The target is the His-Xaa-Ser system protein HxsD from Pseudomonadota.

Target sequence: MGTETAVTFDANVFSLETVKRALYRCSDQSQFDITSEGGAITVTFSAIDPDGLADKIRNEVLDQDLRDTLSKETANVRTLILANAFSDTGLIR

Starting minibinder sequence: SIKNLPPKEKDKAIKQILLPLMAGLMLLIAPKIKEAKKEIDKQDDKMSEKEKFEKKMKVKEFYFEKADDIMIKFYHIMMQ

Folding the sequences together gives this model.
Amino acid sequence: MGTETAVTFDANVFSLETVKRALYRCSDQSQFDITSEGGAITVTFSAIDPDGLADKIRNEVLDQDLRDTLSKETANVRTLILANAFSDTGLIR
Amino acid sequence: SIKNLPPKEKDKAIKQILLPLMAGLMLLIAPKIKEAKKEIDKQDDKMSEKEKFEKKMKVKEFYFEKADDIMIKFYHIMMQ
């Protein structure tokens, strides 16, 4: 039982997918409703400590944005690590 | 100095530093992933090839997630 609260993110700064992944990491805490309109991504939830969960969501979205950036920019390095794990078969010199 | 940059420029500069640090960290992780995959392959009588593949992917995911967590900590330290 709790108060319904909303947190809003700038869709030009954060992708909807980033927000979804961050909320997945919080999914044991509440049920979330996500809407994306007019350049804003709005997350709505009910919680016993709504300000605390709102702060956690903001932090998780920031951290998820960094994870997504690092994953995209290091995708080739991650592929090389996987290929190197197979290098015992002679795939990489 | 990076700490005197406006926040948007500071964020970009820090991310550009983090990329080579992530690559270096992955070089440290790679032999651990390779060793764990070899240990999984030794269990021929206990796991199917599909189960081995899935377990190898989970080992990879575990180490990559740890690397991401380390980079997130560095980002926050450098943003201060």
């Amino acid at each position: 039982m709790g108060t319904e609260t909303a947190v809003t993110f700038d869709a030009n700064v954060f992708s909807l997918e980033t927000v979804k992944r961050a909320l997945y990491r919080c999914s044991d805490q509440s049920q979330f409703d996500i809407t994306s309109e007019g350049g804003a991504i709005t997350v709505t939830f009910s919680a016993i400590d709504p300000d605390g969960l709102a702060d956690k969501i903001r932090n998780e979205v920031l951290d998820q944005d960094l994870r997504d950036t690092l994953s995209k920019e290091t995708a080739n390095v991650r592929t090389l690590i996987l290929a190197n794990a197979f290098s015992d078969t002679g795939l990489i010199r | 100095s990076i700490k005197n940059l406006p926040p948007k420029e500071k964020d970009k500069a820090i991310k550009q530093i983090l990329l080579p640090l992530m690559a270096g960290l992955m070089l440290l992780i790679a032999p651990k992933i390779k060793e764990a995959k070899k240990e999984i392959d030794k269990q021929d009588d206990k796991m199917s090839e599909k189960e081995k593949f899935e377990k190898k992917m989970k080992v990879k995911e575990f180490y990559f997630e740890k690397a991401d967590d380390i980079m997130i900590k560095f980002y926050h330290i450098m943003m201060q």

All structures and effects described here are predictions, and none rests on a binding measurement.

## Step 1: K34T

K34T, in the binder's first helix, leaves predicted affinity essentially unchanged. Lys34 only grazes target Asn84 and Asp88, and the shorter threonine makes no lasting contact, so there seems to be little to lose. The starting design remains the running best.

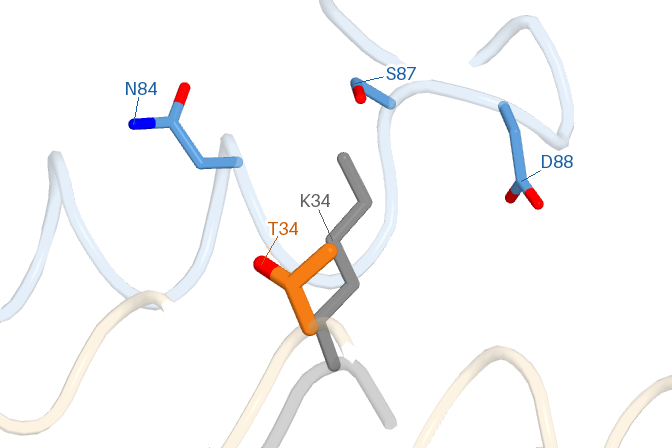
K34T beside target Asn84, Ser87 and Asp88, with the old side chain in gray, the new one in orange and target residues in blue. In every panel, a dashed line is a polar contact in that particular model; a bond that most other predictions lack is treated as absent in the text.

## Step 2: M26A

M26A, also in the first helix, is expected to reduce affinity and is not kept. Met26 lies against target Val77, Arg78 and Ile81, whereas the alanine variant cannot be placed reliably on the target. A lone methyl group is probably too small to cover this largely nonpolar patch.

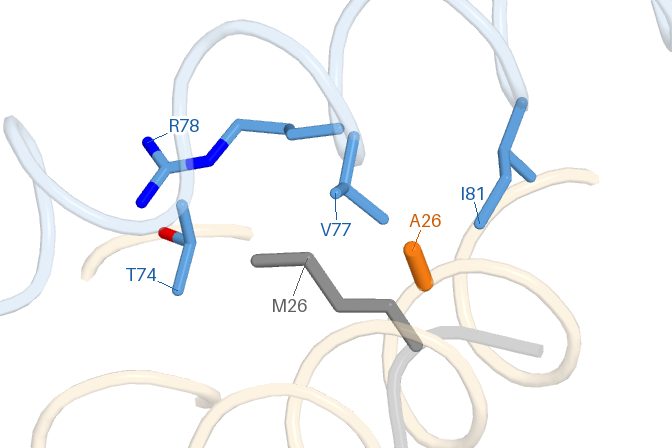
M26A with target Thr74, Val77, Arg78 and Ile81.

## Step 3: M71I

With M71I in the second helix, the design underperforms the running best in silico. Met71 rests on target Leu70, and its replacement leaves the binding mode uncertain. Both side chains are hydrophobic, which points to shape: isoleucine branches near the backbone and may lack the reach of the flexible methionine, which stays.

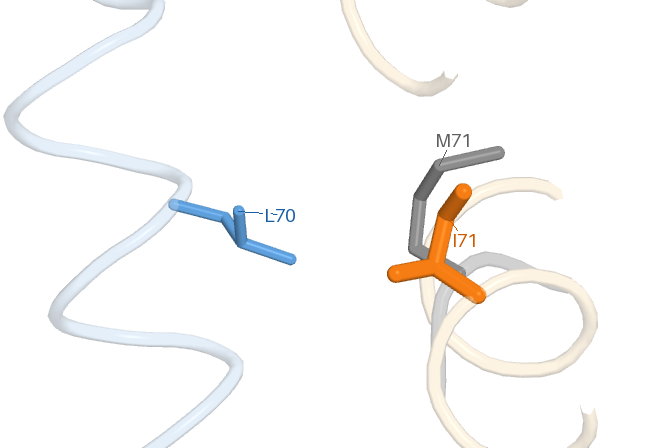
M71I next to target Leu70.

## Step 4: E65Y

The modelled interaction gets weaker with the second-helix mutation E65Y, which is discarded. Glu65 forms a salt bridge with target Arg25, and the variant gives no dependable complex. Tyrosine cannot make that ion pair, but this need not be the cause, since its bulky ring may simply be hard to accommodate.

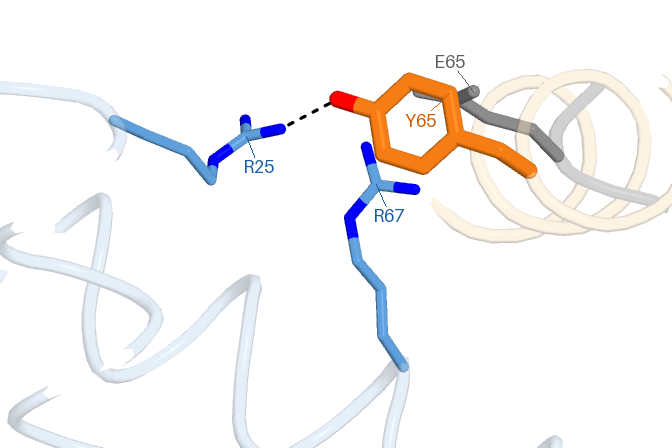
E65Y with target Arg25 and Arg67.

## Step 5: H76N

The H76N variant is expected to be a weaker binder than the running best. His76, near the end of the second helix, hydrogen-bonds to target Asp63. Asparagine can also donate a hydrogen bond but may fall short of this partner, although the variant's placement is too uncertain to confirm that. Histidine is retained.

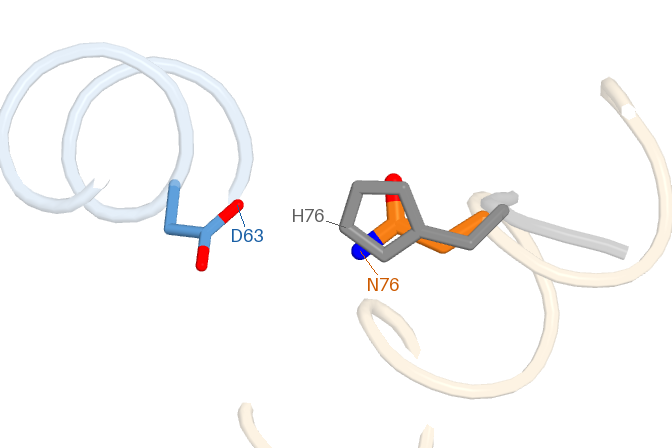
H76N beside target Asp63.

## Step 6: L19Y

L19Y, in the first helix, underperforms in silico and is set aside. Leu19 sits against target Glu73, presumably along the nonpolar part of that side chain. No well-defined complex emerges with tyrosine, whose long, rigid ring may fit this site less well than a compact aliphatic group.

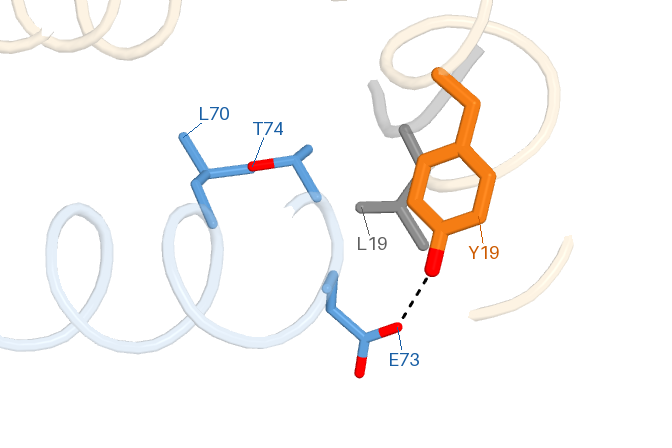
L19Y with target Leu70, Glu73 and Thr74.

## Step 7: K15Q

K15Q is expected to reduce affinity, so the starting design is still the running best. From the first helix, Lys15 forms a salt bridge with target Asp65 and leans on target Leu66. The variant's own contacts cannot be trusted, but the loss of a positive charge opposite the aspartate is a plausible explanation.

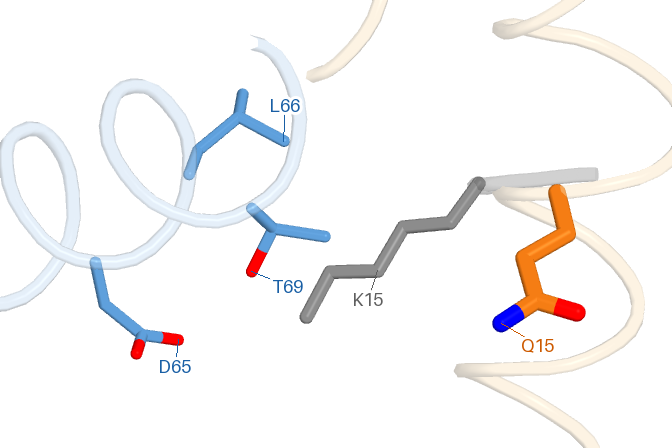
K15Q, with the variant laid onto the earlier design's pose, near target Asp65, Leu66 and Thr69.

## Step 8: K37A

With K37A in the first helix, the design is expected to be a far stronger binder, and it becomes the running best. Lys37 contacts target Ala85, whereas Ala37 meets target Phe86. Binder Lys34 takes over the contact with Ala85, and binder Ile72 loses its contact with target Leu66. Removing a long, charged side chain probably lets the helix settle more snugly against this hydrophobic stretch of the target.

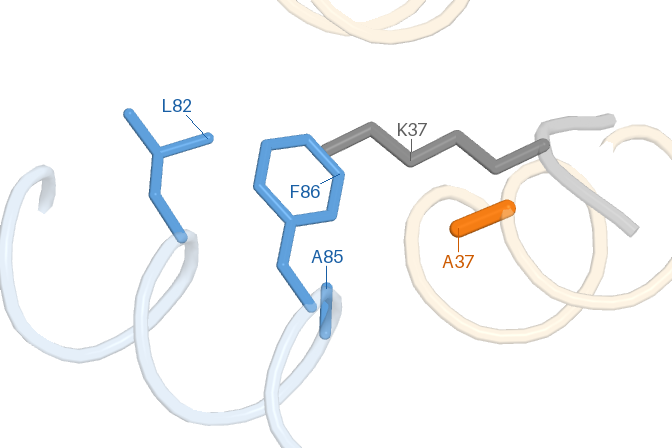
K37A with target Leu82, Ala85 and Phe86.

## Step 9: L18D

Adding L18D to the K37A design makes the modelled interaction weaker, and it is not carried forward. Leu18, in the first helix, covers target Leu66, while aspartate finds no stable partner and the binder shifts position. Binder Lys10 gains a salt bridge with target Asp65, and binder Ile14 reaches target Leu66 and Thr69. In exchange, binder Lys15, Leu19 and Met22 lose their packing against target Leu66, Glu73 and Leu70, respectively. A carboxylate seems poorly suited to this leucine-lined surface.

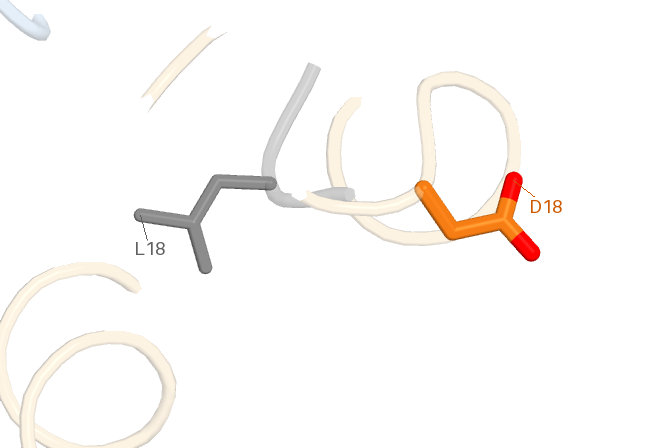
L18D, with the old binder laid onto the new pose and no target residue close enough to draw.

## Step 10: M26L

M26L is expected to enhance affinity and joins K37A in the running best. Where Met26 touches target Val77, Arg78 and Ile81, Leu26 sits against Thr74 and Val77, and binder Phe64 gains a contact with target Leu82. Taken with the alanine result, this suggests that the site needs a substantial hydrophobic side chain and that leucine's shape fits it better than methionine's.

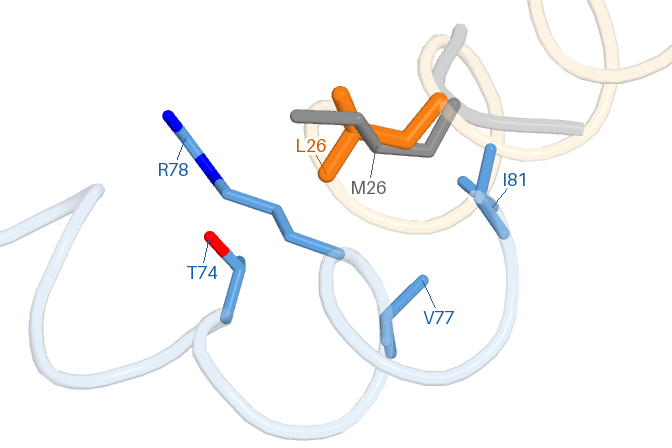
M26L with target Thr74, Val77, Arg78 and Ile81.

## Step 11: F53L

F53L, in the second helix, performs on a par with the running best in silico and is not adopted. Leucine keeps the contact that Phe53 makes with target Leu91, although binder Met57 loses touch with target Phe86. An aromatic ring appears unnecessary for meeting this loop residue.

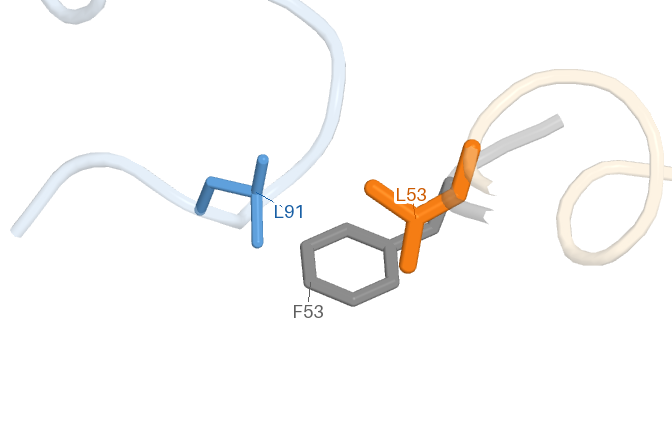
F53L next to target Leu91.

## Step 12: L19I

The L19I variant outperforms the running best in silico and replaces it. Like leucine, Ile19 lies against target Glu73, so its own contacts do not explain the gain. Farther along the first helix, binder Leu27 now reaches target Val77, which may reflect a subtle adjustment in packing. Compared with tyrosine, isoleucine has the likely advantage of staying compact and aliphatic.

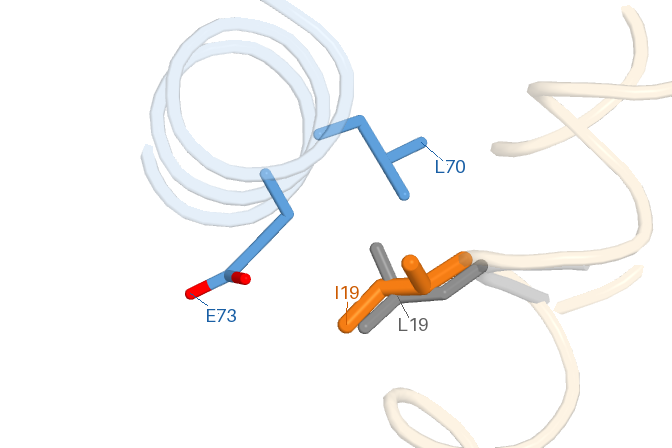
L19I with target Leu70 and Glu73.

## Step 13: E65G

E65G has no appreciable effect on predicted affinity, and the running best keeps its glutamate. Glycine gives up the salt bridge with target Arg25 and makes no persistent contact in its place. The ion pair therefore seems to contribute little, at least in the present design.

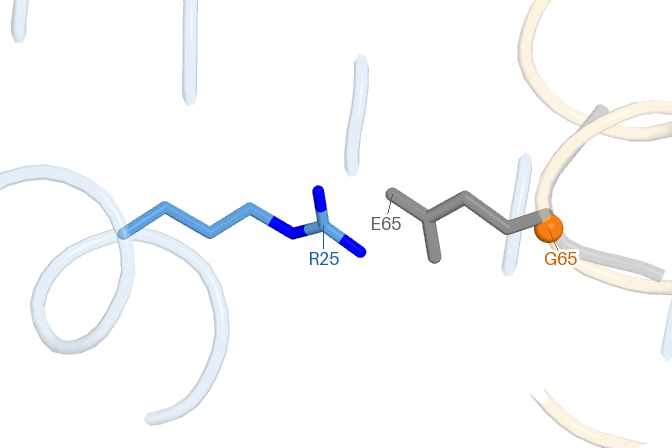
E65G beside target Arg25.

## Step 14: F74L

The modelled interaction holds steady with the second-helix mutation F74L, which is not retained. Neither phenylalanine nor leucine engages the target consistently here, so exchanging one hydrophobic residue for the other presumably leaves the interface undisturbed.

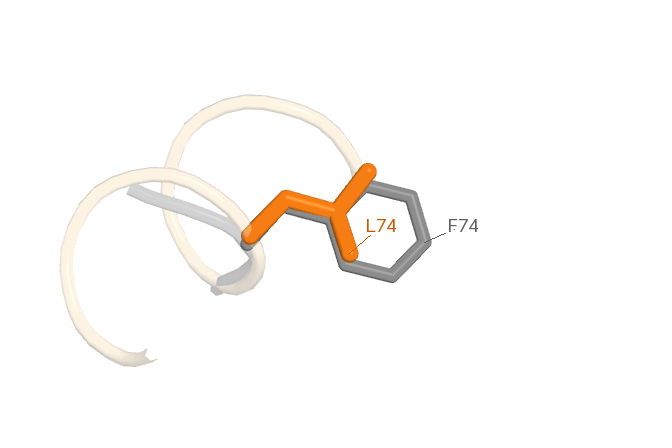
F74L, with no target residue near enough to be shown.

## Step 15: E65K

The charge reversal E65K is expected to leave affinity about the same, and the running best stands. Lysine loses the salt bridge with target Arg25 and finds no regular partner. Binder Phe53 and Lys56 also lose their packing against target Leu91 and Thr89, respectively. Since both glycine and lysine are tolerated, the earlier tyrosine penalty may reflect the ring itself or a greater sensitivity of the starting design.

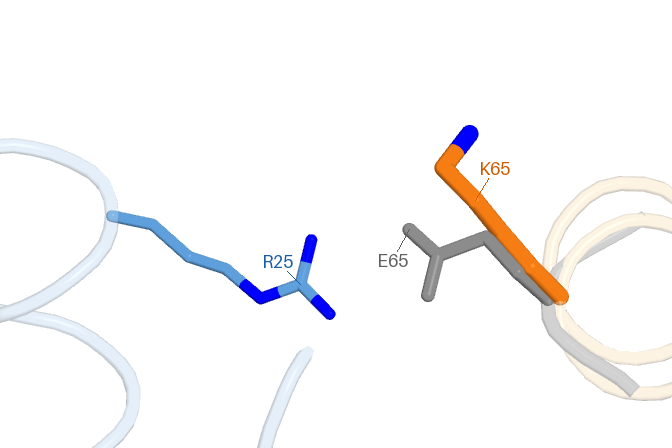
E65K beside target Arg25.

## Step 16: K60L

K60L, in the second helix, roughly matches the running best in silico and is not kept. Both side chains contact target Leu82, suggesting that lysine already serves here through its hydrocarbon stem. Binder Ile33 gains a contact with target Ile81, and binder Lys34 trades its contact with target Ala85 for a hydrogen bond to the backbone of target Asn84. Binder Ala37 moves from target Phe86 to Ala85, while binder Phe64 loses target Leu82. These changes appear to cancel out.

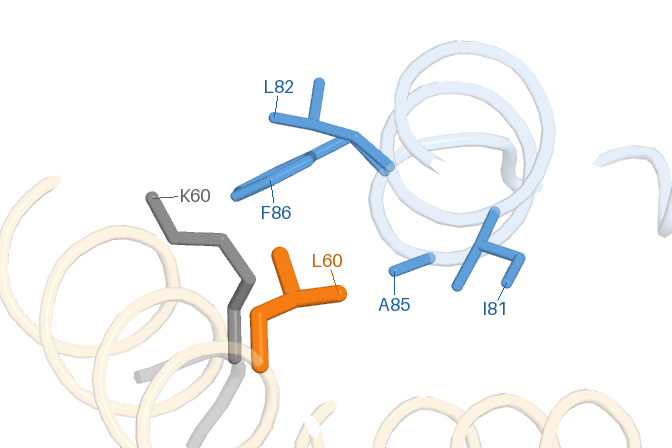
K60L with target Ile81, Leu82, Ala85 and Phe86.

## Step 17: E49P

E49P makes the modelled interaction neither clearly stronger nor weaker, and it is not carried forward. Glu49, early in the second helix, only brushes target Thr89, and proline has similarly faint contact with target Leu91. Proline often disrupts helices, but it may be tolerated at such an early, peripheral position.

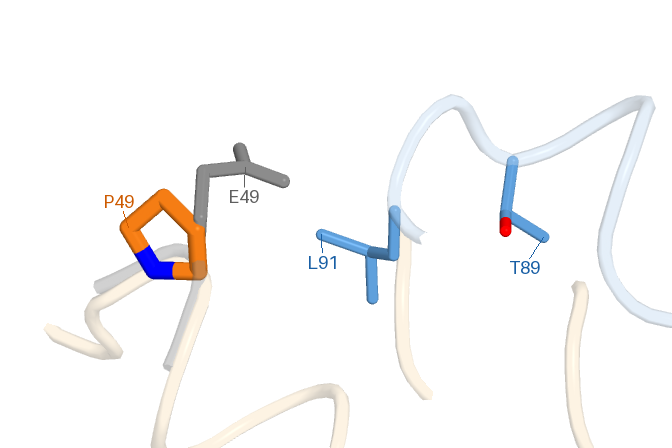
E49P with target Thr89 and Leu91.

## The final design and the target's preferences

The best design overall carries L19I, M26L and K37A, and it is expected to be a far stronger binder than the starting design.

Final sequence: SIKNLPPKEKDKAIKQILIPLMAGLLLLIAPKIKEAAKEIDKQDDKMSEKEKFEKKMKVKEFYFEKADDIMIKFYHIMMQ

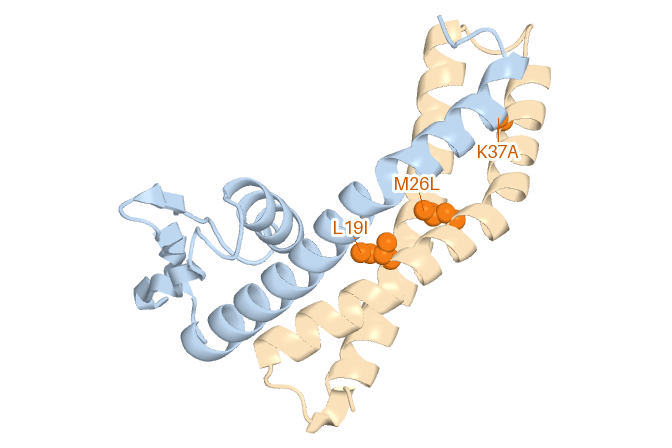
The final complex, with the target in pale blue, the binder in pale orange and the side chains that differ from the start as orange spheres.

The predictions favor a binder whose two helices cover the target's largely hydrophobic helical surface from Leu66 to Phe86, with side chains matched closely in size and shape. Alanine in place of lysine at binder position 37, facing target Phe86, gives the largest predicted gain. Medium-sized aliphatic residues are preferred elsewhere on the first helix: leucine at 26 against target Thr74, Val77 and, in the final model, Arg78; isoleucine at 19 against target Glu73; and leucine at 18 against target Leu66. On the second helix, methionine is favored at 71, against target Leu70.

Among polar contacts, the predictions favor keeping binder Lys15 opposite target Asp65 and binder His76 opposite target Asp63. The salt bridge from binder Asp68 to target Arg78 is present in both the starting and final models, but no mutation tests it. Binder positions 34, 49, 53, 60 and 74 tolerate the substitutions tried, and position 65 accepts glycine or lysine.

The predictions disfavor a negative charge at binder position 18, a very small side chain at 26 and a long, charged one at 37. In the starting design, they also count against tyrosine at 19 or 65, isoleucine at 71, and neutral amides in place of Lys15 or His76.